The target is a bacterial Ig-like domain-containing protein from Salinicoccus.

Target sequence: MMLISGCGGQKDTVILSEPVPYQSLPAHAEGIFMALEEDIFYGTPEKMHVTLLNDSREVYHYGAYYQLEYKKDGMWHIVPYRENIFAKYPDFKNTGKLLEPNEGIEQNYLPEDLDLKLAPGNYRLVKTFIHSSDDYTVSVAVPFTIR

Starting minibinder sequence: SLSQQERYERALKAYRKEAKRRGEDPDEDVLPFGNLVFTPAPGGPPGVVRFSDLSALGIIQLLIQFDFDADAIARVLREYGHSQFVDPVLEALQ

Structure prediction before any mutation:
Amino acid sequence: MMLISGCGGQKDTVILSEPVPYQSLPAHAEGIFMALEEDIFYGTPEKMHVTLLNDSREVYHYGAYYQLEYKKDGMWHIVPYRENIFAKYPDFKNTGKLLEPNEGIEQNYLPEDLDLKLAPGNYRLVKTFIHSSDDYTVSVAVPFTIR
Amino acid sequence: SLSQQERYERALKAYRKEAKRRGEDPDEDVLPFGNLVFTPAPGGPPGVVRFSDLSALGIIQLLIQFDFDADAIARVLREYGHSQFVDPVLEALQ
Repeated sequence: MMLISGCGGQKDTVILSEPVPYQSLPAHAEGIFMALEEDIFYGTPEKMHVTLLNDSREVYHYGAYYQLEYKKDGMWHIVPYRENIFAKYPDFKNTGKLLEPNEGIEQNYLPEDLDLKLAPGNYRLVKTFIHSSDDYTVSVAVPFTIR
Repeated sequence: SLSQQERYERALKAYRKEAKRRGEDPDEDVLPFGNLVFTPAPGGPPGVVRFSDLSALGIIQLLIQFDFDADAIARVLREYGHSQFVDPVLEALQ
């Protein structure tokens, strides 16, 4: 998968060249809800306030990891992390936490700490959970705009 | 000890070697470590991907990203019909 710049202009956001197969991701699925407190930012967000709610009877694994996707030519593409980020932040992973039935929590995401440079455009925040019986995942997404 | 990136690279190499040895196509799309991608099942619930719909490579990529140990990955591979990759993956991740 090849890296390309996705914005029509200088200092474009780095994205993976192939669009993601899962273009339509909901803000809630299987009782998992994700909400972004602010949906408009000016430049790369310093802090993104996220609320997660499990309104189900199931338990899900999750962690600090999140994924950003950028819209290019009507299609969502992954904004990749540089490999050194995972060595610098070993807790930036999809596990270590449980989202219990009826639990609501908040997380703060700091894209600048991950050395992301995000050009103006349309994005979505994606969060993935693994069901505690290790049989399926749930992914939810919330759009936001960088101006 | 192995980093998650080293575990990913070793597991990927073991998967490709075993697929090639068995005459299977090893050239599924491989993501850089730290990225998740899923293909939606037609008619399935929105936002849900079942492990029964994943390839062996898809399971390996997912579970390494979720920091599953080698024994847990092997269990899931066996449970979902990918037993041919159990021993190669266990060996690669020791």

All structures and effects on binding are computed, so they are presumably reasonable estimates but are not measurements.

## Mutant 1: G47Y

G47Y replaces a binder loop glycine whose backbone hydrogen-bonds to target Y22 and S139. Next to the reference (the best design so far, here the starting one), the mutant is predicted to bind far worse. Y47 makes no stable contact, the binder shifts, and its P40 and P46 leave target P21 and P26. There is probably no room for a large side chain where the backbones meet.

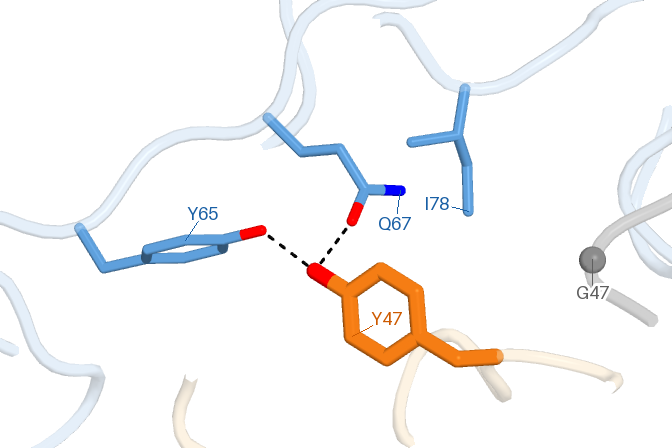
G47Y, with the old binder laid onto the new pose, the old side chain in gray, the new in orange, and target Y65, Q67 and I78 in blue. Each close-up shows one of several predicted models, with close polar atoms joined by dashes; only those that persist from model to model count as bonds in the text.

## Mutant 2: Q5L, L36I, P45R, Q65A

Binder Q5 rests against target E83, while L36 lies on target Y65 and T128 and hydrogen-bonds through its backbone to Q67. P45 and Q65 only graze the target. With Q5L, L36I, P45R and Q65A, we expect much looser binding. The mutant cannot be placed reliably on the target, so contacts cannot show which swap is responsible.

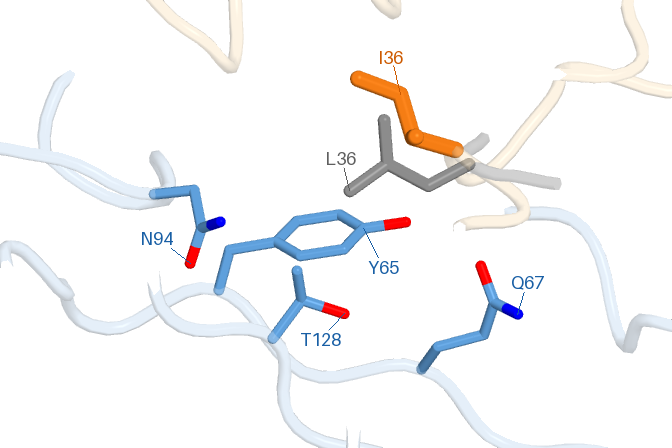
L36I with target Y65, Q67, N94 and T128.

## Mutant 3: F68Y

F68Y adds a hydroxyl to a binder loop residue whose ring lies against target I130 and D134. The mutant shows a gain in predicted affinity and becomes the reference. Y68 keeps both contacts and adds a hydrogen bond to D134, while binder Q65 settles against target Y65. Tyrosine likely suits this mixed surface because its ring covers the isoleucine and its hydroxyl can pair with the aspartate.

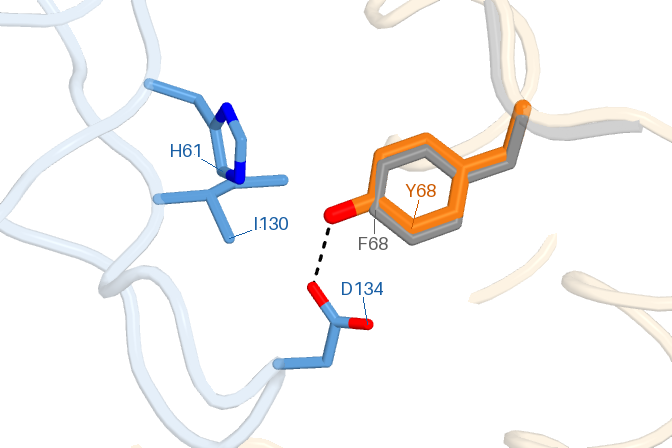
F68Y with target H61, I130 and D134.

## Mutant 4: Q5S, L36K, V37I, D67I

Binder Q5 touches target E83, L36 meets target Q67 and T128, V37 lies on target P21, and D67 forms a salt bridge with target K93. The computed change for Q5S, L36K, V37I and D67I is a large decrease in binding. S5 and I37 keep their partners, but K36 disengages, I67 touches K93 without pairing charges, and binder F38 leaves target T128 and T137. Losing the leucine or the salt bridge could each contribute.

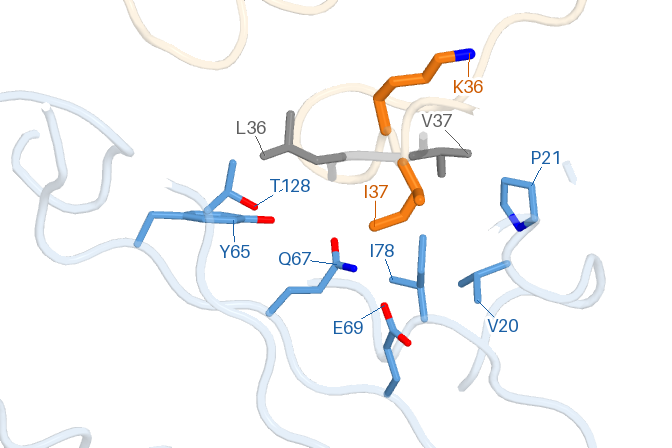
L36K and V37I with target P21, Y65, Q67, I78 and T128.

## Mutant 5: L63I

L63I alters a residue in binder helix 2 that only brushes target I130. The swap seems to hurt predicted binding. I63 has no lasting contact, and binder L62 and F38 lose packing, although binder Y80 gains a hydrogen bond to the target D134 backbone. Isoleucine branches close to the backbone and may disturb how the helix presents L62.

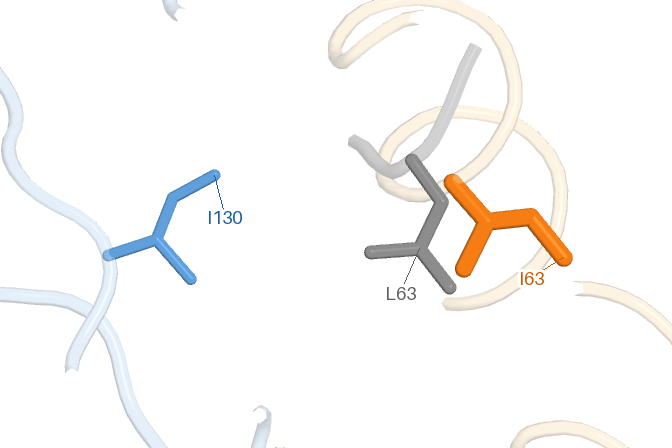
L63I with target I130.

## Mutant 6: V48W, R50F, L62W, Y68F

On the binder strand, V48 touches target E30 and Y136, and R50 pairs with target D135. Binder L62 and Y68 both meet target I130. Together, V48W, R50F, L62W and Y68F leave the modelled hold far looser than that of the reference. The binder docks differently, with W48, W62 and F68 all against target I78. The larger rings may not fit the original site, but their effects cannot be separated.

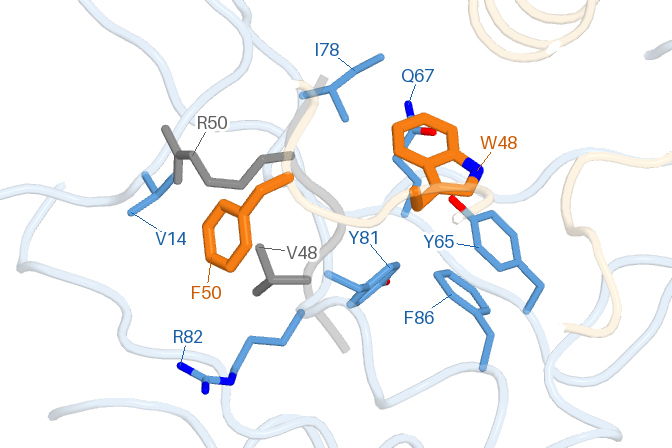
V48W and R50F, with the old binder laid onto the new pose, near target V14, Q67, I78, Y81 and R82.

## Mutant 7: Q65A

Q65A shortens a side chain in binder helix 2 that lies against target Y65 and N94. The mutant is predicted to bind about as well as the reference and is not carried forward. A65 only skims target F86 and N94. Binder L36 and F38 lose some packing, while N35 gains contact with target Y81. The glutamine appears dispensable, so this swap alone is unlikely to explain mutant 2.

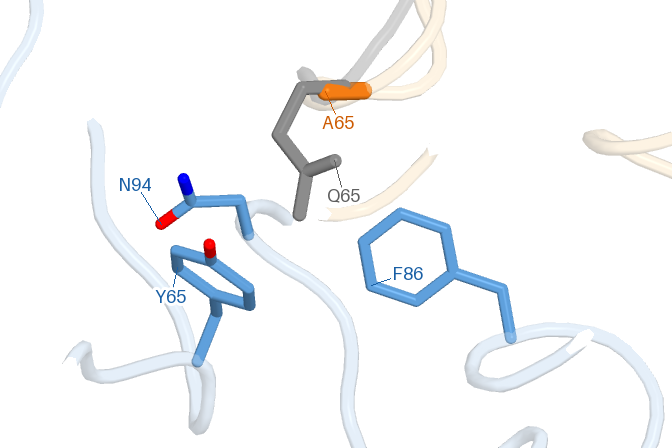
Q65A with target Y65, F86 and N94.

## Mutant 8: V76K

V76, in binder helix 3, makes only slight contact with target D134. If we introduce V76K, the prediction is looser binding. K76 reaches D134 and hydrogen-bonds to its backbone, but forms no salt bridge. Binder F38, L62 and Q65 lose contact with target T128, I130 and Y65, respectively, which probably outweighs the new bond.

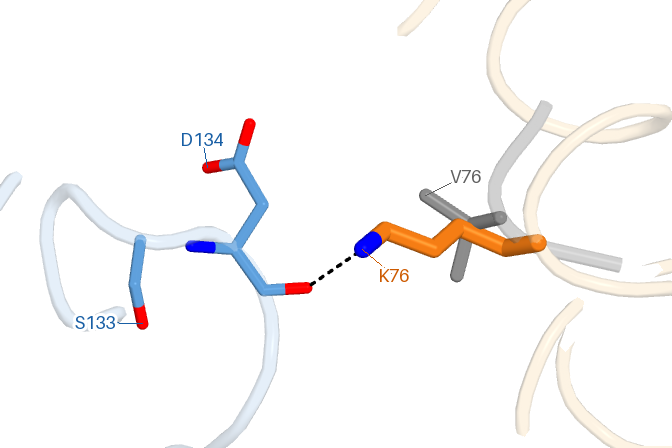
V76K with target S133 and D134.

## Mutant 9: F66H

F66H changes a ring in binder helix 2 that nestles among target N94, T128, F129 and I130. The mutant shows a loss in computed affinity. H66 hydrogen-bonds to N94 but no longer reaches T128 or F129, and binder Y68 leaves I130. The site seems to favor a large nonpolar ring over a smaller polar one, even with added hydrogen bonds.

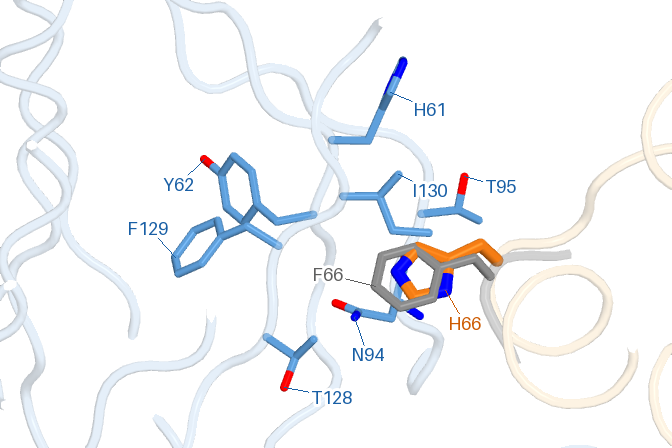
F66H with target N94, T95, T128, F129 and I130.

## Mutant 10: F51L

F51L replaces a binder loop residue that touches target I130, D134, D135 and Y136 and pairs backbones with D135. The predicted change in binding is negligible, and the reference keeps F51. L51 gives up I130 and D134 but retains the backbone bond and the packing against D135 and Y136, which are probably the more useful interactions here.

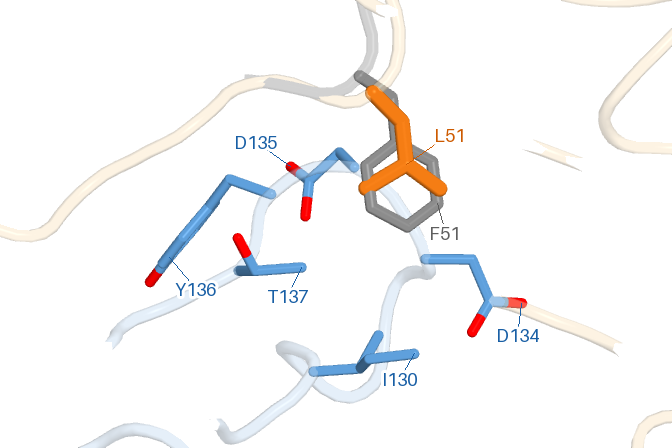
F51L with target I130, D134, D135, Y136 and T137.

## Mutant 11: V48E

V48E puts a negative charge on the binder strand, where valine rests against target E30 and Y136. The swap leaves the predicted hold much looser. The binder adopts a different pose, with E48 only grazing target R82. Repulsion from E30 and poorer nonpolar contact with Y136 are plausible causes.

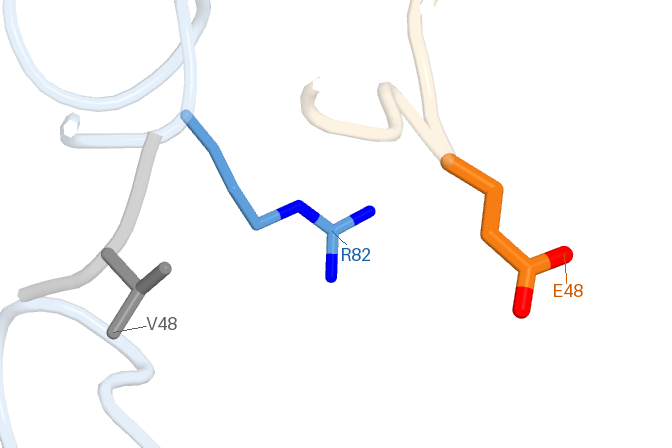
V48E, with the old binder laid onto the new pose, near target R82.

## Mutant 12: N35S, V37S, Q65L, E79R

Binder loop residues N35 and V37 touch target I78 and P21, respectively. Binder Q65 meets target Y65 and N94, and E79, in helix 3, has no stable partner. With N35S, V37S, Q65L and E79R, the mutant is predicted to bind better than the reference and replaces it.

S35 keeps I78, S37 makes only light contact, and R79 remains free. L65 lies on Y65 and forms a backbone hydrogen bond with N94. Binder F38 gains a similar bond with target Y22, and binder S3 and F66 reach target A87 and H61. These gains may outweigh the loss of F38's contact with target T137 and of binder R75's salt bridge to target D134, though no single swap can be credited.

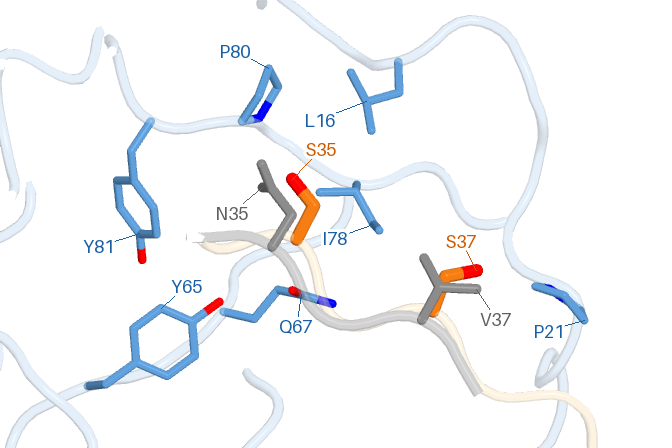
N35S and V37S with target L16, P21, I78 and Y81.

## Mutant 13: S35W

Binder S35 sits in a loop against target I78. With S35W, we expect looser binding. W35 spreads over target Q67, I78, P80 and Y81, and binder L65 and R79 also gain contacts. However, binder S3, Q4 and Q5 leave target A87, K93 and E83. Accommodating the bulky ring may cost the binder its N-terminal contacts.

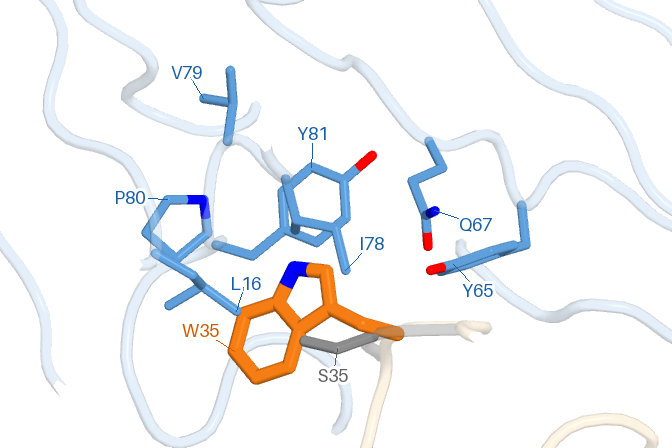
S35W with target Q67, I78, P80 and Y81.

## Mutant 14: P26D, S37P, Y68F, Y80N

Binder P26 has no lasting target contact, S37 and Y80 make only glancing ones, and Y68 hydrogen-bonds to target D134. The mutant carrying P26D, S37P, Y68F and Y80N shows a large loss in predicted affinity. F68 keeps its packing but lacks the hydrogen bond, and the other new residues stay off the target. Near P37, binder S35, F38 and T39 lose contacts with target I78, Y22 and P21. Proline may distort this loop, compounding the loss of the hydroxyl favored in mutant 3.

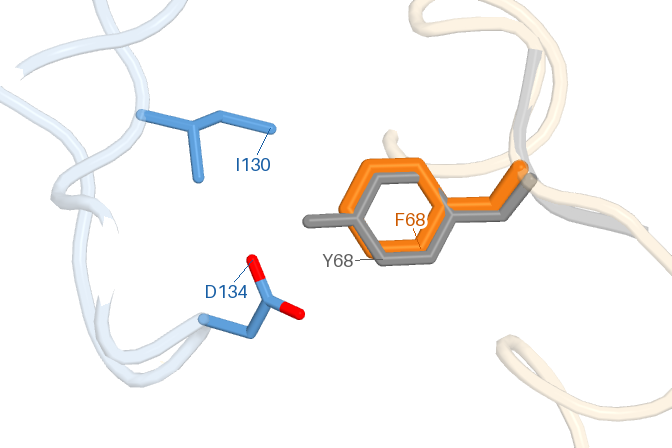
Y68F with target I130 and D134.

## Mutant 15: G47I

G47I adds a branched side chain where the binder backbone bonds to target Y22 and S139. The computed effect is a large decrease in binding. I47 touches target P26, but both bonds disappear, the binder shifts, and its S3 and Q5 disengage. As with tyrosine, the side chain probably blocks the close approach that glycine allows.

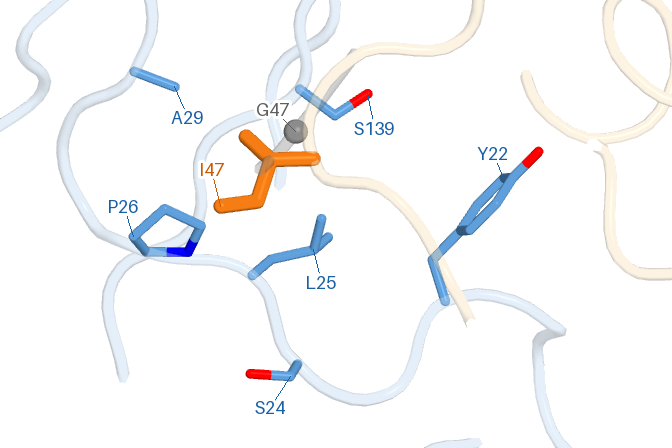
G47I with target Y22, L25, P26 and S139.

## Mutant 16: L36S, R50Q, F66I, Y80S

Binder L36 lies on target Y65 and T128, R50 pairs with target D135, and F66 sits among target H61, N94, T128, F129 and I130. Binder Y80 is peripheral. L36S, R50Q, F66I and Y80S leave the modelled hold far looser. S36 and S80 find no stable partners, Q50 loses the salt bridge, and I66 packs against only N94 and I130. Reduced nonpolar contact and the missing charge pair probably share responsibility.

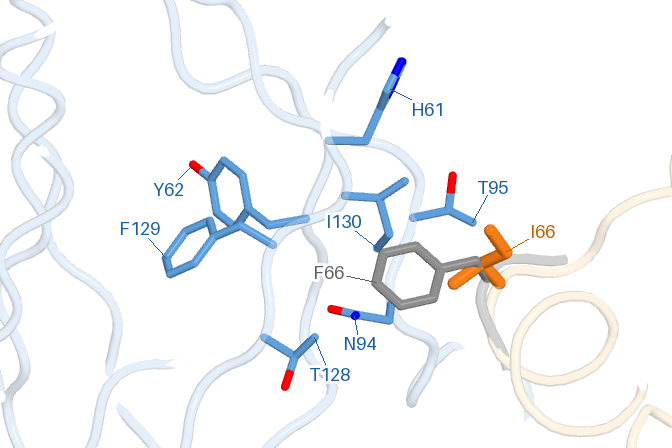
F66I with target H61, N94, T128, F129 and I130.

## Final design and target preferences

The best design is mutant 12, which carries N35S, V37S, Q65L, F68Y and E79R. It is predicted to bind far better than the starting design, and its interface is modelled with confidence.

Final sequence: SLSQQERYERALKAYRKEAKRRGEDPDEDVLPFGSLSFTPAPGGPPGVVRFSDLSALGIIQLLILFDYDADAIARVLRRYGHSQFVDPVLEALQ

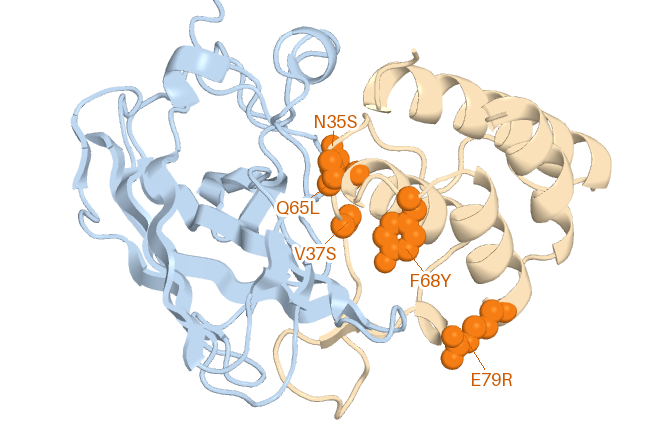
The final complex, with the target in pale blue, the binder in pale orange, and side chains that differ from the start as orange spheres.

The predictions favor a binder whose residues 47 to 51 pair backbones with the target from D135 to S139. Glycine is preferred at binder position 47, and a compact, uncharged residue such as valine at 48. Binder R50 supplies a salt bridge, and position 51 accepts phenylalanine or leucine.

Around target T128 and I130, the favored designs keep nonpolar packing from binder L36, F38, L62 and F66. Phenylalanine is preferred to histidine at 66, whereas 68 benefits from tyrosine, which can also bond to target D134. Binder D67 pairs with target K93. Serines at 35 and 37, leucine at 65 and arginine at 79 are supported only as a group.

The predictions disfavor bulk at binder positions 35 and 47, negative charge at 48, isoleucine at 63 and lysine at 76. They also argue against gaining a local hydrogen bond at the cost of established packing around target T128 and I130.